Designing an antibody against Arabidopsis At5g54830

The target is a sequence from At5g54830, a cytochrome b561, DM13 and DOMON domain-containing protein of Arabidopsis thaliana. The binder is an antibody Fv.

Target sequence: SSLIGHESEFKMLQHQLRGVFTVVDDCSFRVSRFDMLSGSEVHWWGAMSSDFDNMTNDGFVISDQKLNQTFKNSSFIVRLLGNVTWDKLGVVSVWDLPTASDFGHVLLS

Starting antibody: VH: QVQLQQSGPRLVRPSQTLSLTCAISGDSVSSNSAAWSWIRQSPSRGLEWLGRTYYRSKWYNDYAVSVKSRITVNPDTSRNQFTLQLNSVTPEDTALYYCARGRHYWGFDYWGQGTLVTVSS VL: QSALTQPASVSGSPGQSITISCTGTSSDVGGYNYVSWYQQHPDKAPKVLLYYVSNRPSGVSSRFSGSKSGNTASLTISGLQAEDQADYHCSSYTSSSTLVFGGGTKLTVL

Structure prediction before any mutation:
């Protein structure tokens, strides 16, 4: 994918989310210096745009790796679910399902 | 247009269970962008959020600490409604009860008409 | 007792701006941006004015604006009108994944 090597900082919206997002290959990305206060049920979330109705109604879980804790200055690799490809994603968000809330996101286009 | 229509008894005896129903039109109780709450209002305590039910791949409930041991909020997808059951009521549970739809960031954008429930002998 | 503190009453004259405060703690208003404001006329259900601190739903007048600093959220009503006379309530998400309301503020338009 042409996105390999893409790097950007998460736009911080809430829960003190910070970090650097890097596309590593066709099926994974890295987060670095990742900070987040815990939420209710937090997922790696994807959608075509950062429009709130699009993220809420048409967004989807992109990794089964859990975000169920507070993170401080953490770095790790996140693997995409097998049916998820970079061409289906305009935004990657850290998303709290019960509140339909965007803790922060990166734009991929 | 979303509308919430409440029903249920207005008088409940102490120690009994308060049961209310909220029928939904214009949306689905299983909407992946909504959560369905009960909120009550009294002169002494103002507005009080009691609990909610919502569907996100599975059904969830959240309840206020003050009523957690006595409350149940259940969806009914076949009738497109949700219910409140509050057990072991006392006169302190006398209040105007509302159902409400919560959307983004806990904003309640649609409310039922309210049901004044009196708990007395 | 309400978890969030609002003044019991405020007043203003037509055309003026007024501000209603909502003070919580770092575990609610200060820690999260899930703050909402509601207007309630007598014998009516509350109506949402703002959510996520400052977002106005469709159909809500731009005379209503919101902000937050530290543990205090504020609702500002500009160009005060007679129909603004009502009760006003704030709410916030908490670190216990619950919601709390303020005690309410009665606005009188003189």
């Amino acid at each position: 994918s042409s996105l390999i090597g893409h790097e950007s900082e998460f736009k911080m919206l809430q829960h003190q989310l910070r970090g650097v997002f890097t596309v590593v290959d066709d099926c994974s990305f890295r987060v670095s210096r990742f900070d987040m206060l815990s939420g209710s049920e937090v997922h790696w979330w994807g959608a075509m745009s950062s429009d709130f109705d699009n993220m809420t109604n048409d967004g989807f879980v992109i990794s089964d790796q859990k975000l169920n804790q507070t993170f401080k200055n953490s770095s790790f690799i996140v693997r995409l679910l097998g049916n998820v490809t970079w061409d289906k994603l305009g935004v990657v968000s850290v998303w709290d399902l019960p509140t339909a809330s965007d803790f922060g996101h990166v734009l991929l286009s | 247009q979303v509308q919430l229509q409440q029903s249920g008894p207005r008088l409940v005896r102490p120690s009994q269970t308060l049961s209310l129903t909220c029928a939904i039109s214009g949306d689905s109780v299983s909407s992946n962008s909504a959560a369905w709450s009960w909120i009550r209002q009294s002169p002494s305590r103002g507005l009080e959020w009691l609990g909610r039910t919502y569907y996100r791949s599975k059904w969830y409930n959240d309840y206020a600490v003050s009523v957690k041991s006595r409350i149940t909020v259940n969806p009914d997808t076949s009738r497109n409604q949700f219910t409140l059951q509050l057990n072991s009521v006392t006169p302190e549970d006398t209040a105007l009860y509302y159902c409400a739809r919560g959307r983004h960031y806990w904003g309640f954008d649609y409310w039922g008409q309210g049901t004044l429930v009196t708990v007395s002998s | 007792q309400s978890a969030l503190t609002q003044p019991a009453s405020v007043s203003g004259s037509p055309g003026q701006s007024i501000t209603i405060s909502c003070t919580g703690t770092s575990s609610d208003v200060g820690g999260y941006n899930y703050v909402s404001w509601y207007q309630q006329h007598p014998d009516k259900a509350p109506k949402v004015l703002l959510y996520y601190v400052s977002n106005r739903p469709s159909g809500v007048s731009s005379r209503f604006s919101g902000s937050k600093s530290g543990n205090t959220a504020s609702l500002t009503i500009s160009g005060l009108q007679a129909e603004d006379q009502a009760d006003y309530h704030c709410s916030s998400y908490t670190s216990s994944s619950t919601l709390v309301f303020g005690g309410g503020t009665k606005l009188t338009v003189l």

The site on the target includes loop residues Met12 to Gln16, Leu37 and Glu41, a helical patch with Phe52, Asp53, Thr56 and Asn57, and a stretch running from helix to strand between Leu97 and Phe103.

Antibody residues carry H: or L: for the heavy or light chain, each numbered sequentially, while target residues have no prefix. All structures and binding effects here come from computation, not experiment. Each design modifies the parent sequence, the best one so far.

The first design combines H:Asn32→His and H:His104→Tyr, and predicted binding is unchanged. Neither it nor the starting antibody can be placed reliably on the target, so there are no contacts to compare.

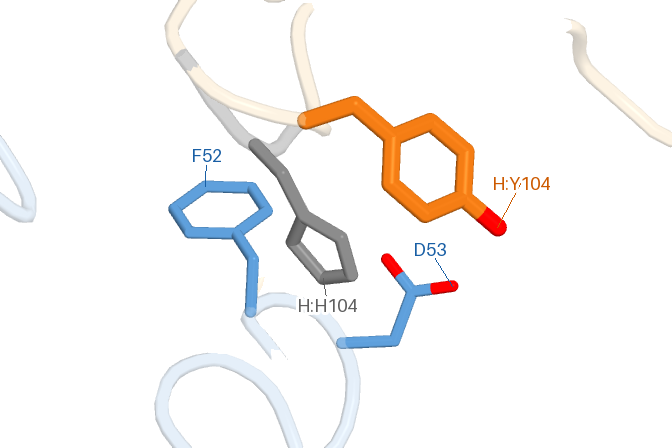
H:His104→Tyr near Phe52 and Asp53, with the parent overlaid on the new pose, the old side chain gray, the new one orange and target residues blue. These views use one predicted model apiece and draw its polar contacts as dashes; the text goes by what most predictions agree on, which may be fewer bonds.

Pairing H:His104→Tyr with L:Ser97→His leaves predicted affinity just as poor. Both CDR3 loops get a larger side chain, but the binding position remains uncertain.

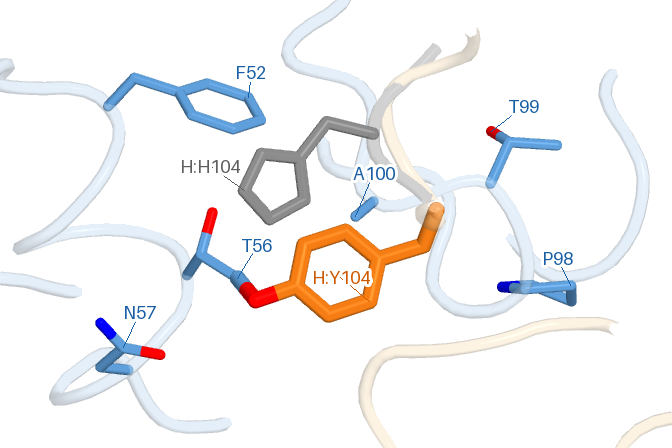
H:His104→Tyr near Phe52, Thr56 and Pro98, with the parent overlaid on the new pose.

With H:Arg101→Lys, H:His104→Tyr and L:Tyr32→Trp, there is no predicted gain. The added aromatic surface does not yield a well-defined complex.

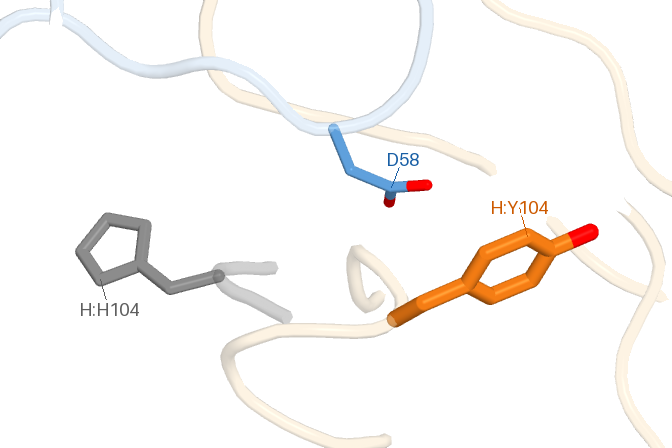
H:His104→Tyr near Asp58, with the parent superimposed.

Next come H:Arg52→Tyr, L:Gly31→Ser and L:Ser95→Asp, which are computed to be neutral. The antibody becomes less positive, and its placement is still unreliable.

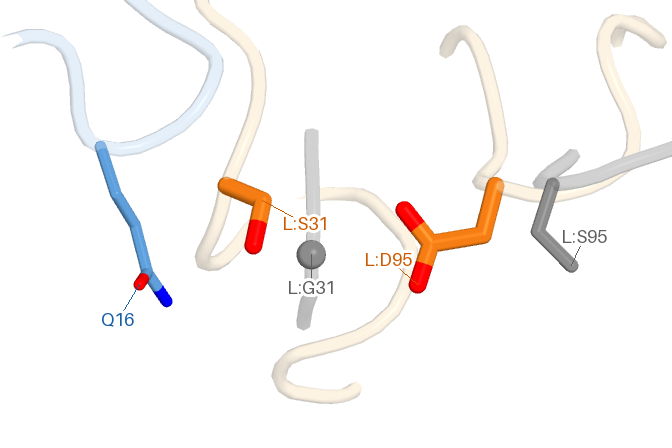
L:Gly31→Ser and L:Ser95→Asp, shown with Gln16.

Combining H:His104→Tyr, L:Asn33→Lys and L:Asn55→Glu leaves predicted binding where it began. New charges on the light chain do not resolve the complex, and the starting antibody remains the parent sequence.

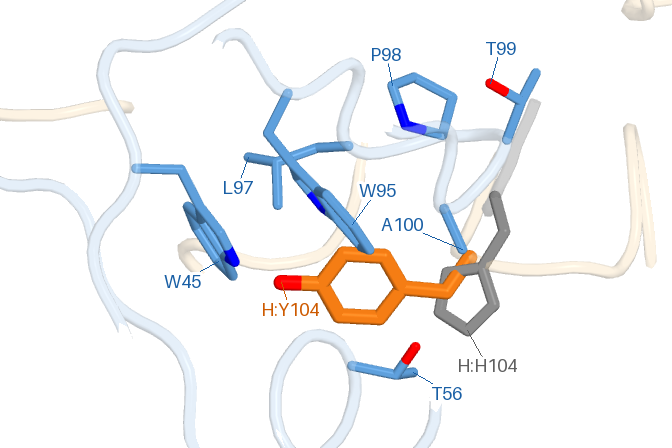
H:His104→Tyr near Trp45, Trp95 and Pro98, with the parent superimposed.

The set H:Arg52→Tyr, H:Arg103→Thr and H:Gly107→Ala gives a predicted gain and is carried forward. The pose is still uncertain, so contacts cannot explain why. Alanine may restrain CDR-H3 where glycine leaves it flexible, but no substitution is tested alone.

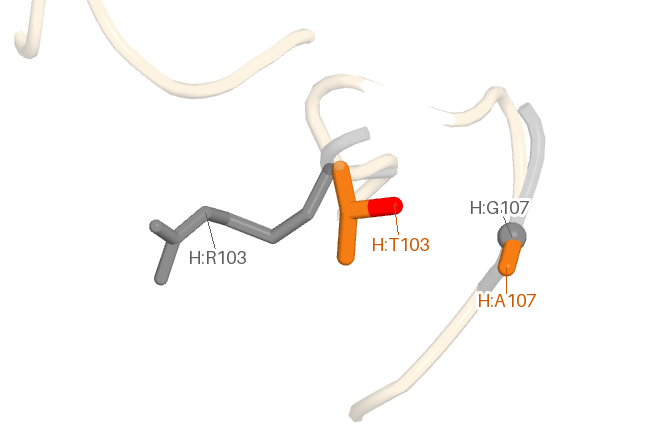
H:Arg103→Thr and H:Gly107→Ala, with the parent superimposed and no target residue near enough to draw.

The following design reverses one substitution, H:Thr103→Arg, and adds H:His104→Tyr and L:Gly31→Ser. Predicted affinity is far higher, and this becomes the parent sequence. A credible complex now appears: H:Tyr104 rests against Phe52, ring on ring, while H:Arg103 grazes Thr99 and L:Ser31 lightly contacts Gln16 and Leu37. All three residues have appeared in designs with no predicted gain, so the benefit probably depends on their combination, or on the retained H:Tyr52 and H:Ala107.

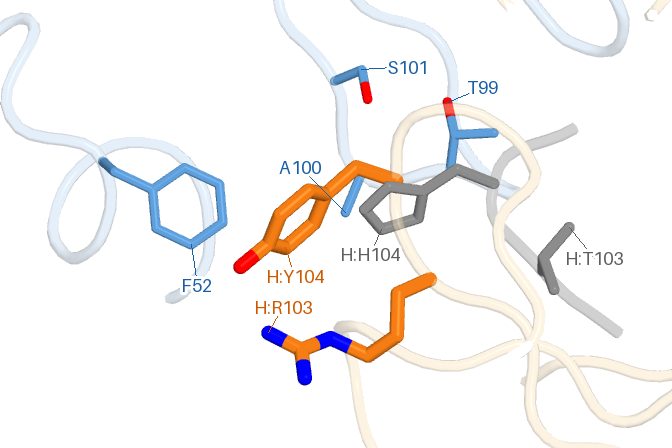
H:His104→Tyr and H:Thr103→Arg with Phe52, Thr99, Ala100 and Ser101.

Introducing H:Tyr104→Arg, L:Arg56→Gln and L:Ser95→Asp leaves predicted binding about the same, and the parent stays. Arginine also lies against Phe52, and neither residue at L:56 makes steady target contact. The backbone hydrogen bond from L:95 to Ser38 disappears, as do hydrogen bonds from L:Tyr32 to Ser38 and L:Tyr34 to Gln14. These bonds may be worth little, or their loss may be offset.

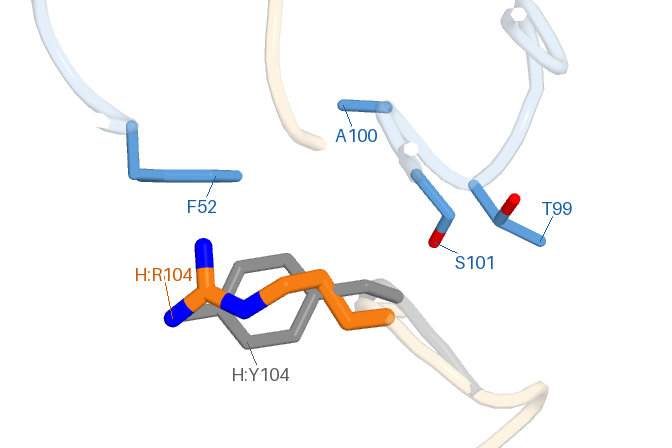
H:Tyr104→Arg with Phe52 and Thr99 to Ser101.

On its own, H:Tyr105→His is computed to be roughly neutral and is not kept. Tyrosine packs against Gln14, whereas histidine hydrogen-bonds to it. Meanwhile H:Tyr104 loses its packing with Phe52, and H:Trp106 with Thr99, so the new polar contact may simply balance the lost ones.

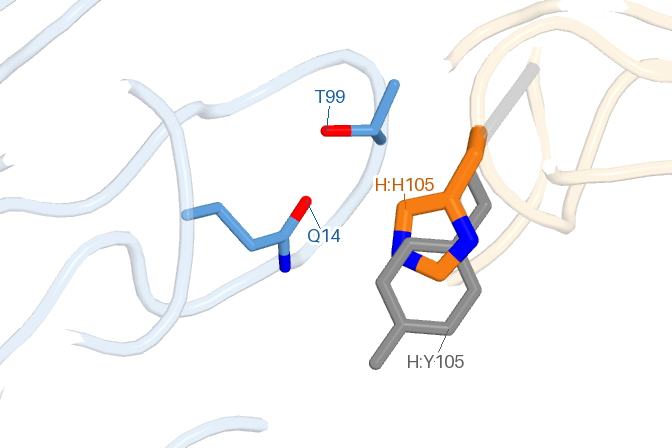
H:Tyr105→His with Gln14 and Thr99.

Together, H:Tyr54→Ala and H:Tyr104→Asn are predicted to strengthen binding, and both enter the parent sequence. Each gives up contact. H:Tyr54 covers Leu97 and Pro98, while alanine only just reaches Pro98, and H:Asn104 merely brushes Phe52. Also lost are the packing of H:Tyr52 against Pro98 and hydrogen bonds from H:Asn32 to Asn57 and L:Tyr32 to the Ser38 backbone.

In exchange, H:Ser33 settles against Phe52 and Thr56, and H:Arg56 against Pro98. Removing bulk plausibly lets the heavy chain seat itself better on these helical patches.

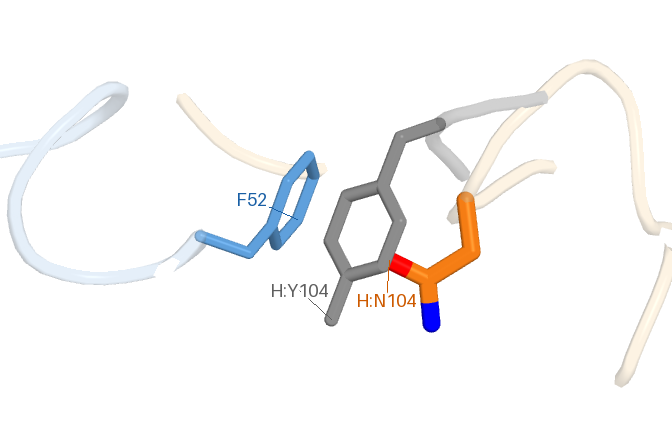
H:Tyr104→Asn beside Phe52, with the parent superimposed.

With H:Ala35→Val and H:Ala54→Tyr, predicted binding is reduced, so neither is kept. Valine reaches Pro98 where alanine has no steady contact, and tyrosine again covers Leu97 and Pro98. H:Trp106 also meets Pro98, and the H:Asn32 and L:Tyr32 hydrogen bonds return. However, H:Ser33 and H:Arg56 lose their recently gained packing. This mirror image suggests that a ring at H:54 obstructs a better arrangement, although valine may share the blame.

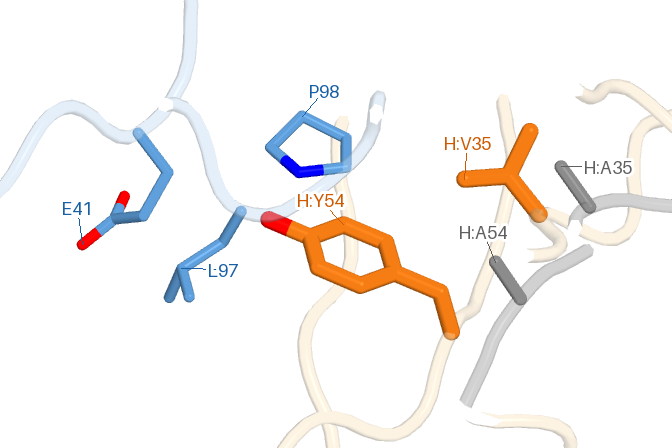
H:Ala54→Tyr and H:Ala35→Val with Glu41, Leu97 and Pro98.

The pair H:Ser33→Thr and H:Asn104→Arg brings a slight predicted loss and is dropped. Arginine contacts Phe52 more fully than asparagine does, while threonine keeps serine's contact with Phe52 but loses Thr56. Its extra methyl group may fit poorly there. Across the interface, L:Tyr34 stops packing against Ser101, and L:Tyr52 against Leu13.

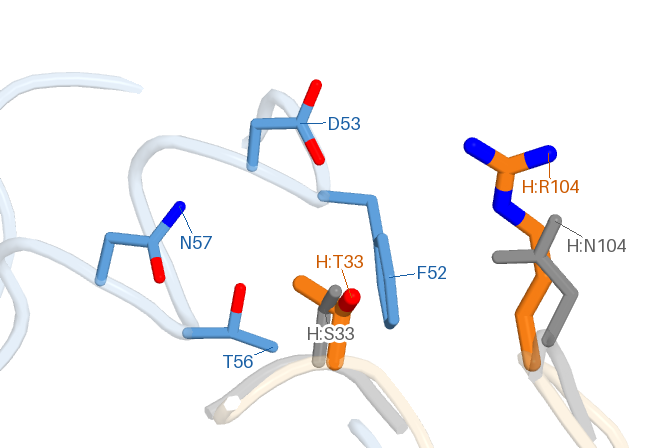
H:Ser33→Thr and H:Asn104→Arg with Phe52, Asp53, Thr56 and Asn57.

A design with H:Tyr52→Leu and L:Asn33→Thr is computed to be unfavorable, and the parent stands. Leucine loses tyrosine's glancing contacts with Pro98 and Thr99. Threonine still hydrogen-bonds to the Leu13 backbone, but bonds to Gln14 through its side chain instead of its backbone. H:Tyr105 shifts from Gln14 to Pro98 and Thr99, H:Trp106 leaves Thr99, and L:Tyr34 leaves Ser101. A new backbone hydrogen bond from L:Ser31 to Gln16 apparently cannot compensate. Either substitution could drive this rearrangement.

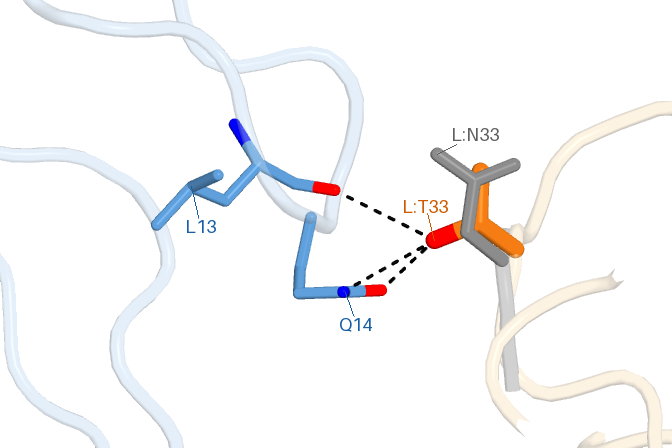
L:Asn33→Thr with Leu13 and Gln14.

Tested alone, H:Asn104→Arg leaves predicted affinity essentially unchanged and is not adopted. A light touch on Phe52 becomes full packing, with no evident benefit. This points to H:Ser33→Thr as the source of the slight predicted loss when the two are paired.

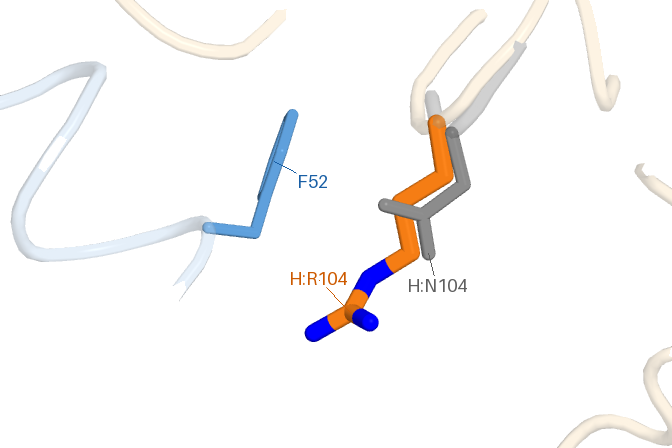
H:Asn104→Arg beside Phe52.

The best design overall carries H:Arg52→Tyr, H:Tyr54→Ala, H:His104→Asn, H:Gly107→Ala and L:Gly31→Ser. Its predicted binding is greatly improved over the start, and its interface is modelled with moderate confidence.

Final antibody: VH: QVQLQQSGPRLVRPSQTLSLTCAISGDSVSSNSAAWSWIRQSPSRGLEWLGYTAYRSKWYNDYAVSVKSRITVNPDTSRNQFTLQLNSVTPEDTALYYCARGRNYWAFDYWGQGTLVTVSS VL: QSALTQPASVSGSPGQSITISCTGTSSDVGSYNYVSWYQQHPDKAPKVLLYYVSNRPSGVSSRFSGSKSGNTASLTISGLQAEDQADYHCSSYTSSSTLVFGGGTKLTVL

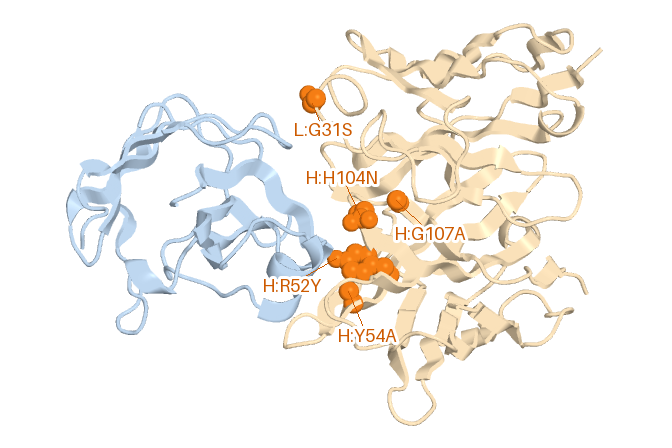
The final complex, with the target pale blue, the antibody pale orange and side chains that differ from the start as orange spheres.

For this target, the predictions favor aromatic and arginine contacts with small residues among them. On the heavy chain, a small H:Ser33 fits against Phe52 and Thr56, while H:Arg103 lies on Phe52 and forms a salt bridge with Asp53. H:Arg56 and H:Tyr60 cover Leu97 and Pro98, the arginine hydrogen-bonding to their backbone and the tyrosine to Glu41. H:Tyr105 meets Gln14, and H:Trp106 meets Thr99. On the light chain, L:Tyr32, L:Tyr34, L:Tyr52 and L:Tyr93 surround the loop from Leu13 to His15, with L:Asn33 and L:Tyr52 hydrogen-bonding to the Leu13 backbone. Several of these positions are never varied, so their roles rest on the modelled structure alone.

The predictions also favor keeping H:Tyr52 and H:Ala107 and leaving H:54 small, while H:104 accepts asparagine or arginine about equally. They lean slightly against threonine at H:33, and more plainly against enlarging H:35 and H:54 together or pairing leucine at H:52 with threonine at L:33. Extra bulk near Pro98 appears best avoided when it costs H:Ser33 and H:Arg56 their contacts.